# A helical minibinder against a clostridial glycosyl hydrolase family 32 protein

The starting design, a 94-residue minibinder, lay with its first helix across a largely hydrophobic patch of the target, while its second helix added polar contacts alongside. The target was a glycosyl hydrolase family 32 N-terminal domain-containing protein from Clostridia, possibly one domain of it.

Target sequence: MEEVMHNPNQYKPIPCGVMAGWERVGNEPVFGGAMGTVFDNYVIYEDGIYKMWYSWRPVTCIVYAESTDGRNWTLPKVVLTYDEESEWECSEVSRPTIIHKDGIYHMWYTGHKWCGRHSTSVIGYATSEDGIHWHKYGKPVMVCTQPWEREMIWCPHVIWEEEENKYKMWYSGGATPKAEADAIGYAESEDGINWNKHPNNPVFKPDPNIHWEMYKVSACYVWKQDDWYYMTYLGSDSDMRAANGMARSRDGITGWQRHPDNPVFGECEGEWDCAGVCKVSVLKQEDGYLGWYNGFNHTLEEMGFLVHKGFDFDFPDYGEEREPRRGDGTCCSEINTLY

Starting design: SDMALKRKIRREYAIKIWLAGIYVKAKLREAPGDEEKADELFEAFDEEAEELKKDLADELGQVDLPEAIQGELRADVAERLEATREEAEEVAAQ

Computed backbone of the complex, before any changes:
Amino acid sequence: MEEVMHNPNQYKPIPCGVMAGWERVGNEPVFGGAMGTVFDNYVIYEDGIYKMWYSWRPVTCIVYAESTDGRNWTLPKVVLTYDEESEWECSEVSRPTIIHKDGIYHMWYTGHKWCGRHSTSVIGYATSEDGIHWHKYGKPVMVCTQPWEREMIWCPHVIWEEEENKYKMWYSGGATPKAEADAIGYAESEDGINWNKHPNNPVFKPDPNIHWEMYKVSACYVWKQDDWYYMTYLGSDSDMRAANGMARSRDGITGWQRHPDNPVFGECEGEWDCAGVCKVSVLKQEDGYLGWYNGFNHTLEEMGFLVHKGFDFDFPDYGEEREPRRGDGTCCSEINTLY
Amino acid sequence: SDMALKRKIRREYAIKIWLAGIYVKAKLREAPGDEEKADELFEAFDEEAEELKKDLADELGQVDLPEAIQGELRADVAERLEATREEAEEVAAQ
């Protein structure tokens, strides 16, 4: 269509700051910096302690730290490393999900082999009694088997669904050595090891009519509240600018309703996270949510902190209109519509 | 092989020590002259160092490696911990 190049509505700017009742906390990252790039965290809260597992780029390993307030973190410990002798995780382990269930910590993670055009990535699994000392399963629990996945899958997000007595995974796929993952798939498992992929994957794809995400969607974080599955997800525009959005679905598979104010988590011009926002992890609290996100700058990724008061994320019911809620105390200056 | 396992274990602990070191040095640089913060950071490093030495001993007790190689691994970890602590002390002195 000739008019696409000249349609001003196609070039809608990415909003600065956060929406939907979320607020950035402070004007500095809560974790990262001189250690180099940290990314794709997973946080749980147990007995007064926030426990975080995250990816660390300089050595391509998984690292652990603790906090009592979600902002000040202890000396980090490397807890999972790649294995040079492995056929599938010889280059990197990263992007963990952790479930602590029945006295056992379970981790699903990404294992990479970086070998130019022969690169692969798959999903690994490990267990631990303390969240620090891990025993790897030793082989992948999920590999590429569906055409949309191409050569690489990564970013497993797993929940335990108590009422259905099963594990549910959303994962990123469609990557190659030359292209990032561009969609999200779904799978189920009774034991966390043997996974059954959805026959109509991917279950979530970029919408070509939504500029901020039109190129790729990936790296989701999924949770249940009431009768909805909610997710945060990474989106990229045609210039590979990264932001994060929200969607919800009744079954976690079909009918994903995108948030009307997406991207809910945008960059903050002139700040430490001025180049974009990637994975956003959330944690339900007694009176709302906490969040941790990967913020970009021109040098590295660092980790920022978010809060959400209450449990209403401003999703409209069918046919309803809701007023946008821009986050209070946002760091952003005016977004220049010319970018 | 015994040499392959030695290299794997050495690398694992070298990485763990390196991360602790760059964290402590970075935090010291963020708060120059703050003696209370420096004391906290060195205490945290020393606690991690003791945990790493314990973890190495436990791991070596579970593998089939010659005692000579086990001794080399323990010495290498101890030397790396000492060198890393000295680097952090130099940063604190600046």

Binder residues I15, W18, L19, I22 and Y23 covered a surface formed by target M35, W56, P58, V59, L75, P76 and V78. Nearby, binder K8, R11 and E48 formed salt bridges with target D83, E84 and K77, respectively.

All structures and effects on binding described here were estimates from a structure prediction model, not measurements. Each candidate was made from, and compared with, the best design so far, called the template.

## The middle of helix 1 and the edge of helix 2

The first candidate carried I22F, replacing an isoleucine that rested on target M35 and W56. Computed binding went down sharply. The phenylalanine touched A34 and M35 but not W56, and binder A20 lost contact with target L75. The larger ring probably fitted the space poorly.

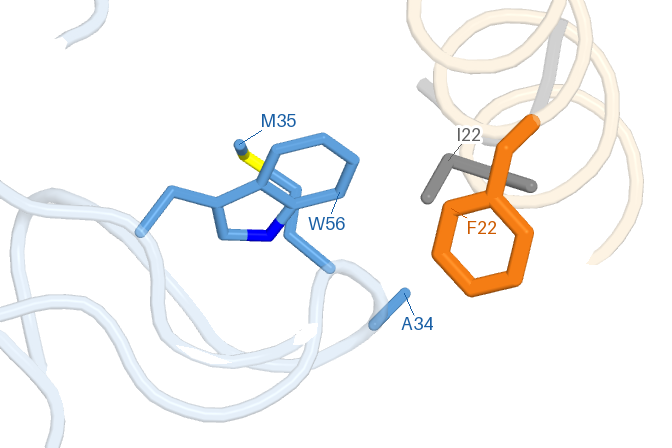
I22F beside target A34, M35 and W56, with the old side chain gray, the new one orange and target residues blue. Throughout, dashed lines are the polar contacts of just the one model drawn; the text follows the consensus of the predictions, so the two can differ.

In helix 2, D55S replaced an aspartate that lay against target H133 and hydrogen-bonded to it. The candidate ranked far lower. Serine only grazed H133, suggesting that the contact depended on the reach or charge of the carboxylate.

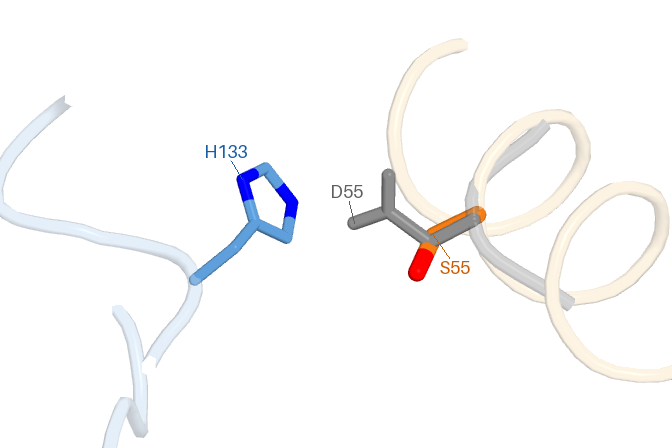
D55S shown with target H133.

Y23V exchanged a tyrosine that covered target M35, L75 and P76 and hydrogen-bonded to the backbone of W73. This was predicted to impair binding severely. The model could not place the binder reliably, perhaps because valine offered neither the broad ring nor the hydroxyl.

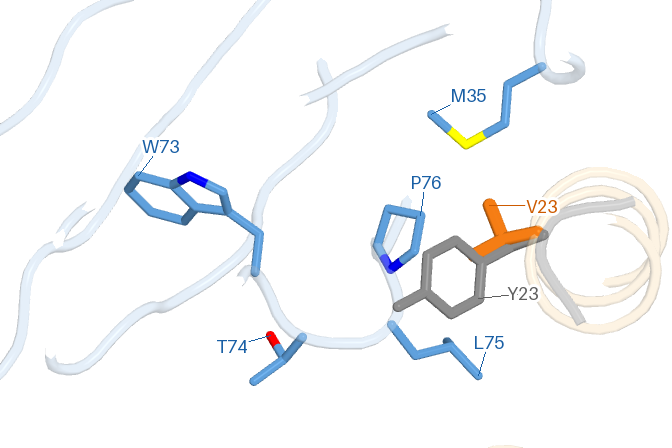
Y23V laid onto the template's pose, with target M35, W73, T74, L75 and P76.

L19V shortened a leucine that sat among target W56, V63, P76 and V78. The candidate was less likely to bind, by the model. Valine traded V63 for V59 and kept the other partners, while binder R11 gained packing against target E84. These shifts did not clearly explain the decline, although valine's branched β-carbon generally suits helices poorly.

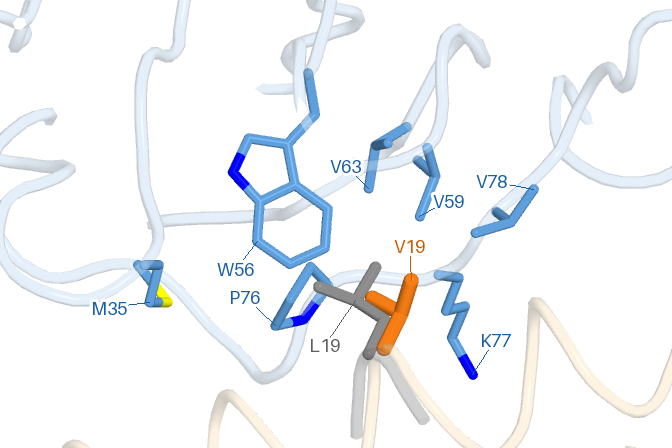
L19V amid target M35, W56, V59, V63, P76, K77 and V78.

## Polar contacts with target Y82, E84 and K77

R11K altered an arginine that packed against target Y82, hydrogen-bonded to it and formed a salt bridge with E84. Computed binding went up, and this candidate became the template. Lysine kept both polar interactions but not the packing on Y82. Elsewhere, binder E48 gained packing against target K77, and binder W18 lost V59. The slimmer cation may have fitted more easily, though the contacts gave no clear reason.

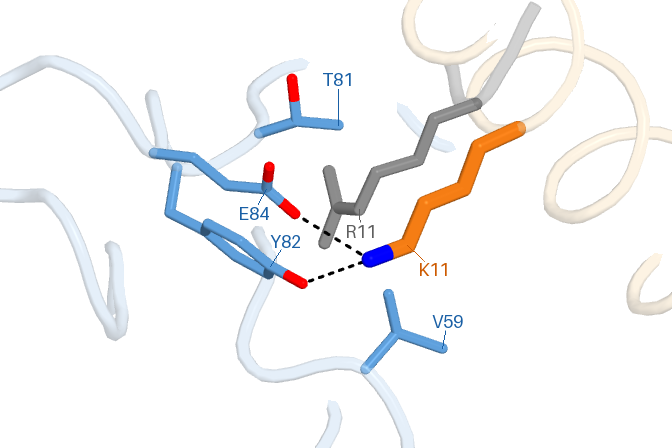
R11K near target V59, T81, Y82 and E84.

E48S and E51Q were introduced together in helix 2. Both glutamates had formed salt bridges with target K77, and E48 also leaned on L75 and K77. The pair ranked far lower than the template. No dependable binding pose emerged, plausibly because K77 had lost both acidic partners, but the two changes could not be judged separately.

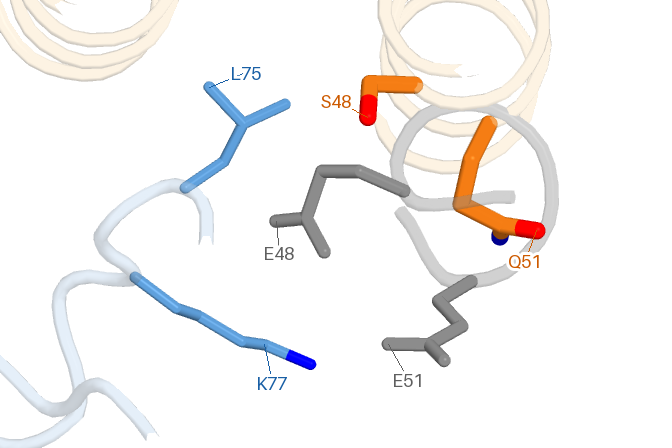
E48S and E51Q with target L75 and K77.

K11L put leucine in place of the lysine that bonded to target Y82 and E84. By the model, this candidate was much less likely to bind. Its position on the target was uncertain, consistent with leucine's inability to form either a side-chain hydrogen bond or a salt bridge.

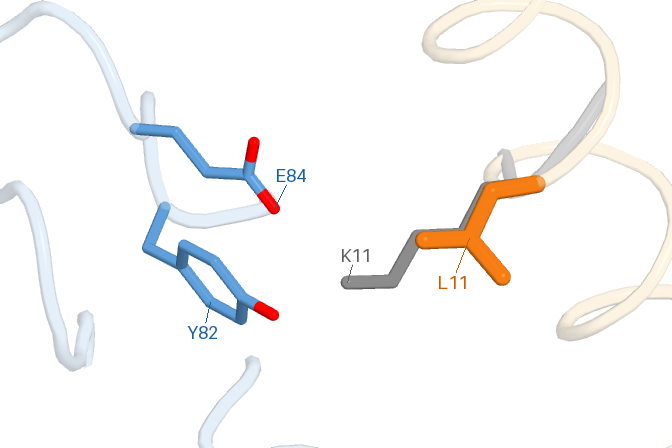
K11L superimposed on the template's pose, near target Y82 and E84.

## The patch around target M35, P76 and W56

Y23E replaced the tyrosine, which in this template touched target M35, T74, L75 and P76 and still bonded to the W73 backbone. Computed binding fell steeply. The model found no convincing pose, probably because a charged carboxylate was a poor match for this mostly nonpolar surface.

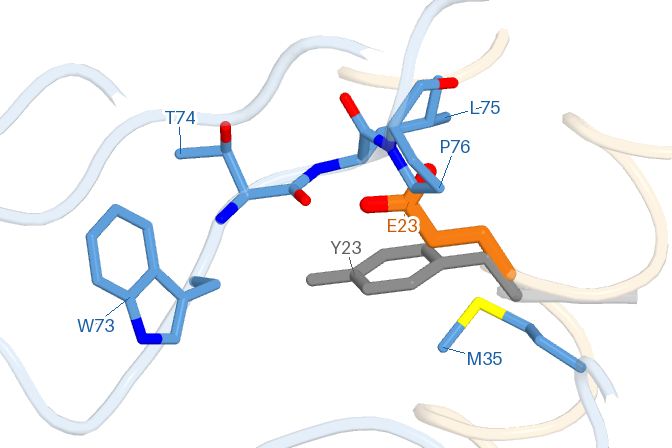
Y23E laid onto the template's pose, with target M35, W73, T74, L75 and P76.

Y23V was then tested on the template containing K11, removing the same tyrosine contacts. It ranked far lower here too. The binder again lacked a reliable placement, so the lysine evidently did not compensate for the missing ring and hydroxyl.

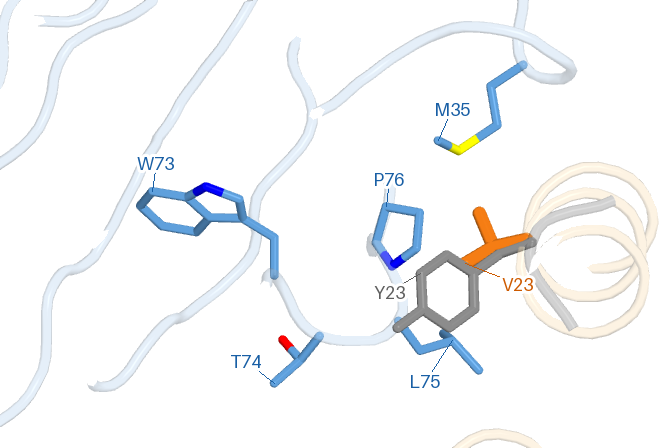
Y23V overlaid on the template's pose, beside target M35, W73, T74, L75 and P76.

Y23L offered the same patch a longer aliphatic side chain in place of tyrosine. It was predicted to impair binding greatly, and its pose was also unresolved. Hydrophobicity alone therefore seemed insufficient. The site probably favored tyrosine's flat ring, its hydroxyl or both.

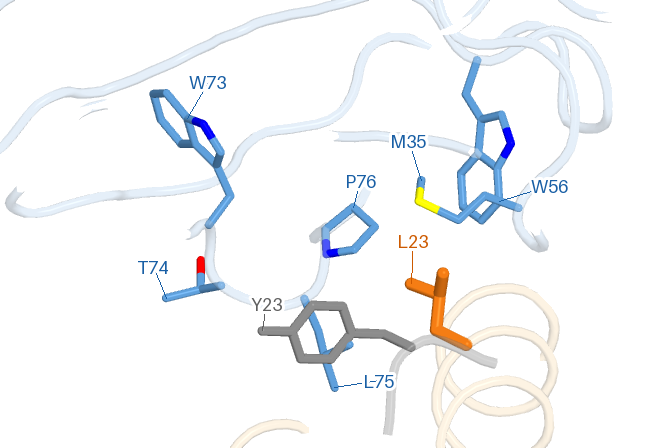
Y23L with target M35, W56, W73, T74, L75 and P76.

L19G removed the side chain of a leucine then touching target M35, W56, V63 and P76. The candidate ranked higher and became the template. Glycine barely reached W56 and V59. Binder K11 gained packing against target Y82 and E84, and binder I15 against T81, while binder W18, A20 and I22 lost W56, L75 and A34, respectively. Removing the side chain may have let the helix settle toward Y82. Since valine had ranked below leucine, smaller was not simply better.

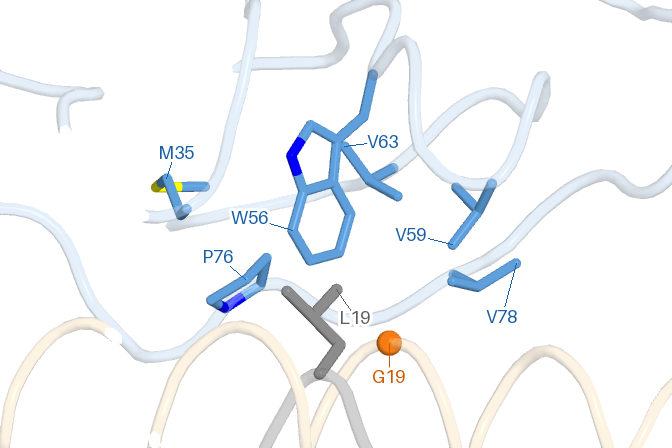
L19G among target M35, W56, V59, V63, P76 and V78.

## Helix 3 and the N-terminal part of helix 1

A75E changed a helix 3 alanine that had no consistent contact with the target. Computed binding was essentially unchanged, and the template was retained. The glutamate found no steady partner either, as expected for a position outside the interface.

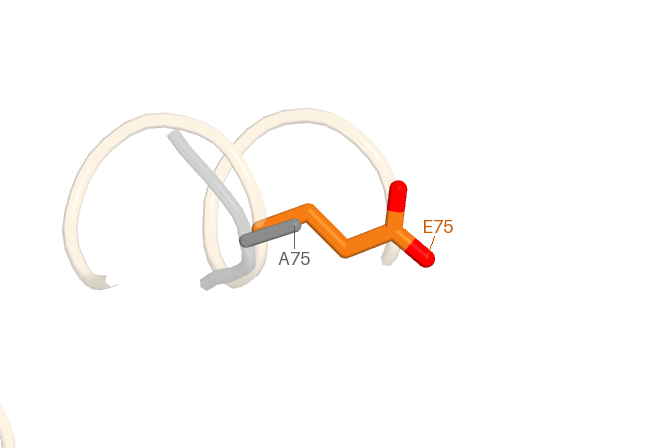
A75E, with no target residue close enough to be drawn.

K11V replaced a lysine that now lay against target Y82 and E84 and formed a salt bridge with the latter. The model rated this candidate much less likely to bind. It could not be placed with confidence, presumably because valine lacked both the reach and the charge.

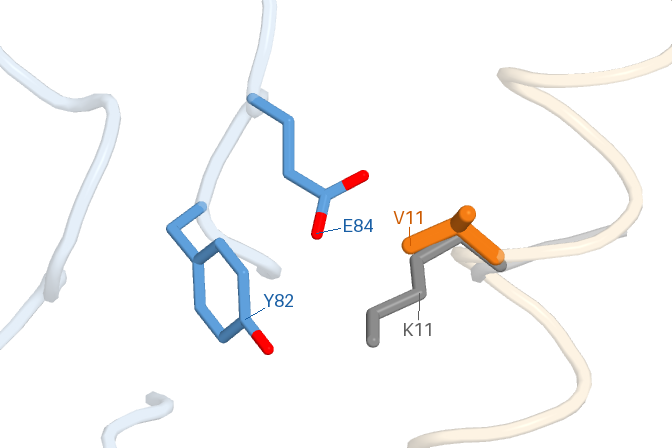
K11V laid onto the template's pose, near target Y82 and E84.

E12D and W18R were made together. The glutamate had rested on target T81, and the tryptophan on P58 and V59. The pair was predicted to improve binding, and both changes entered the template. D12 kept the T81 contact and added a hydrogen bond to it, while R18 hydrogen-bonded to the P58 backbone. Binder K11 gained a hydrogen bond to the target Y82 backbone but lost its salt bridge with E84, and binder I15 lost T81. The new hydrogen bonds may have outweighed these losses, but neither change could be credited alone.

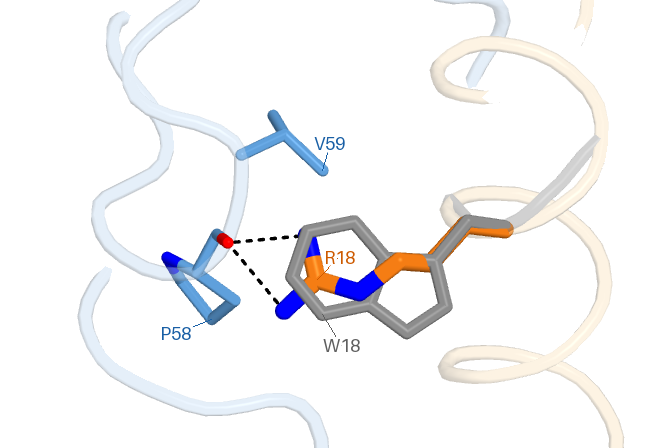
W18R beside target P58 and V59.

K11R restored arginine where lysine bonded to the target Y82 backbone and packed against Y82 and E84. The candidate ranked about level with the template, which kept its lysine. Arginine packed against E84 and formed a salt bridge with it but lost Y82, while binder I15 regained target T81. These exchanges apparently balanced, so lysine's earlier advantage seemed to depend on its surroundings.

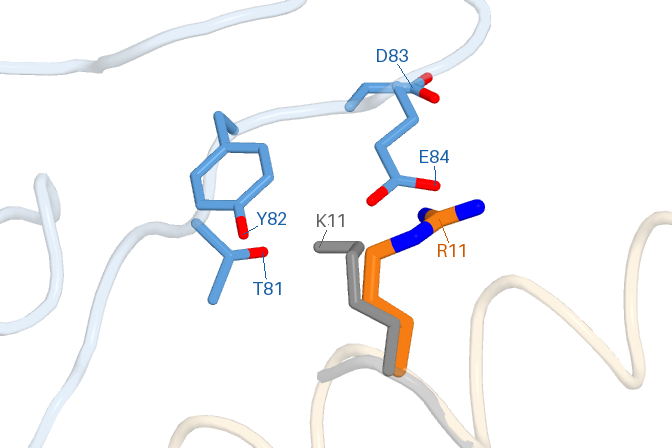
K11R with target T81, Y82, D83 and E84.

G19L returned leucine to a position where glycine only brushed target W56 and V59. Computed binding went down. Leucine contacted M35, W56, V63, P76 and V78, binder A20 regained target L75, and binder Y23 regained T74 and the bond to the W73 backbone. However, binder K11 lost its packing on target E84, and binder I15 lost C61 and Y82. Filling this space appeared to cost a more favorable fit nearer the start of the helix.

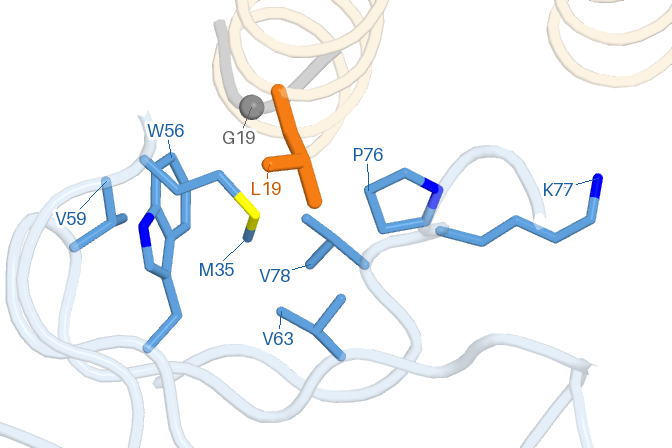
G19L amid target M35, W56, V59, V63, P76, K77 and V78.

K11M was combined with A20G. The lysine had contacted target Y82 and E84, and the alanine had only skimmed L75. The candidate ranked far lower and had no trustworthy pose. Losing the positive charge matched the other results at position 11, but a second consecutive glycine might also have weakened the helix.

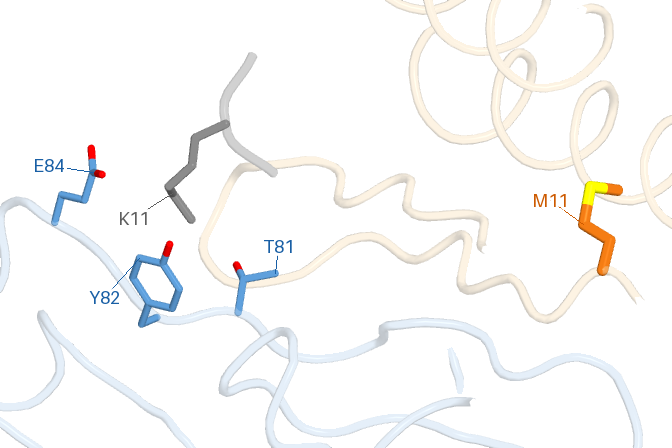
K11M overlaid on the template's pose, with target T81, Y82 and E84.

## The interface as a whole

The best design carried R11K, E12D, W18R and L19G. It ranked far higher than the starting design, and its interface was predicted with confidence.

Final design: SDMALKRKIRKDYAIKIRGAGIYVKAKLREAPGDEEKADELFEAFDEEAEELKKDLADELGQVDLPEAIQGELRADVAERLEATREEAEEVAAQ

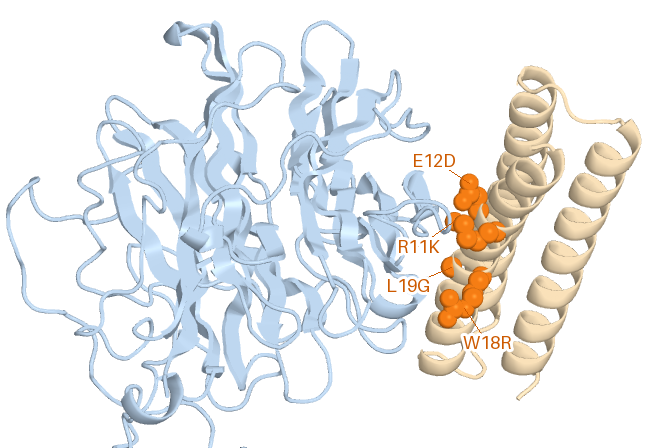
The final complex, with the target pale blue, the binder pale orange and side chains that differ from the start as orange spheres.

The predictions favored a first helix with hydrophobic contacts flanked by polar ones. Binder position 11 called for a long, positive side chain, lysine or arginine, near target Y82 and E84. Position 23 favored tyrosine against target M35, L75 and P76, and position 22 favored isoleucine over phenylalanine against M35 and W56. Binder I15, never varied, packed against target V59, C61, V78 and Y82. Glycine was preferred at position 19 despite making few contacts, and D12 and R18 were favored as a pair, bonding to target T81 and the P58 backbone.

In helix 2, the predictions favored keeping the acidic residues: E48 and E51 toward target K77, and D55 toward H133. They argued against nonpolar residues at position 11, valine or leucine at 19, a bulky ring at 22, aliphatic or acidic replacements at 23, and neutralizing the helix 2 carboxylates.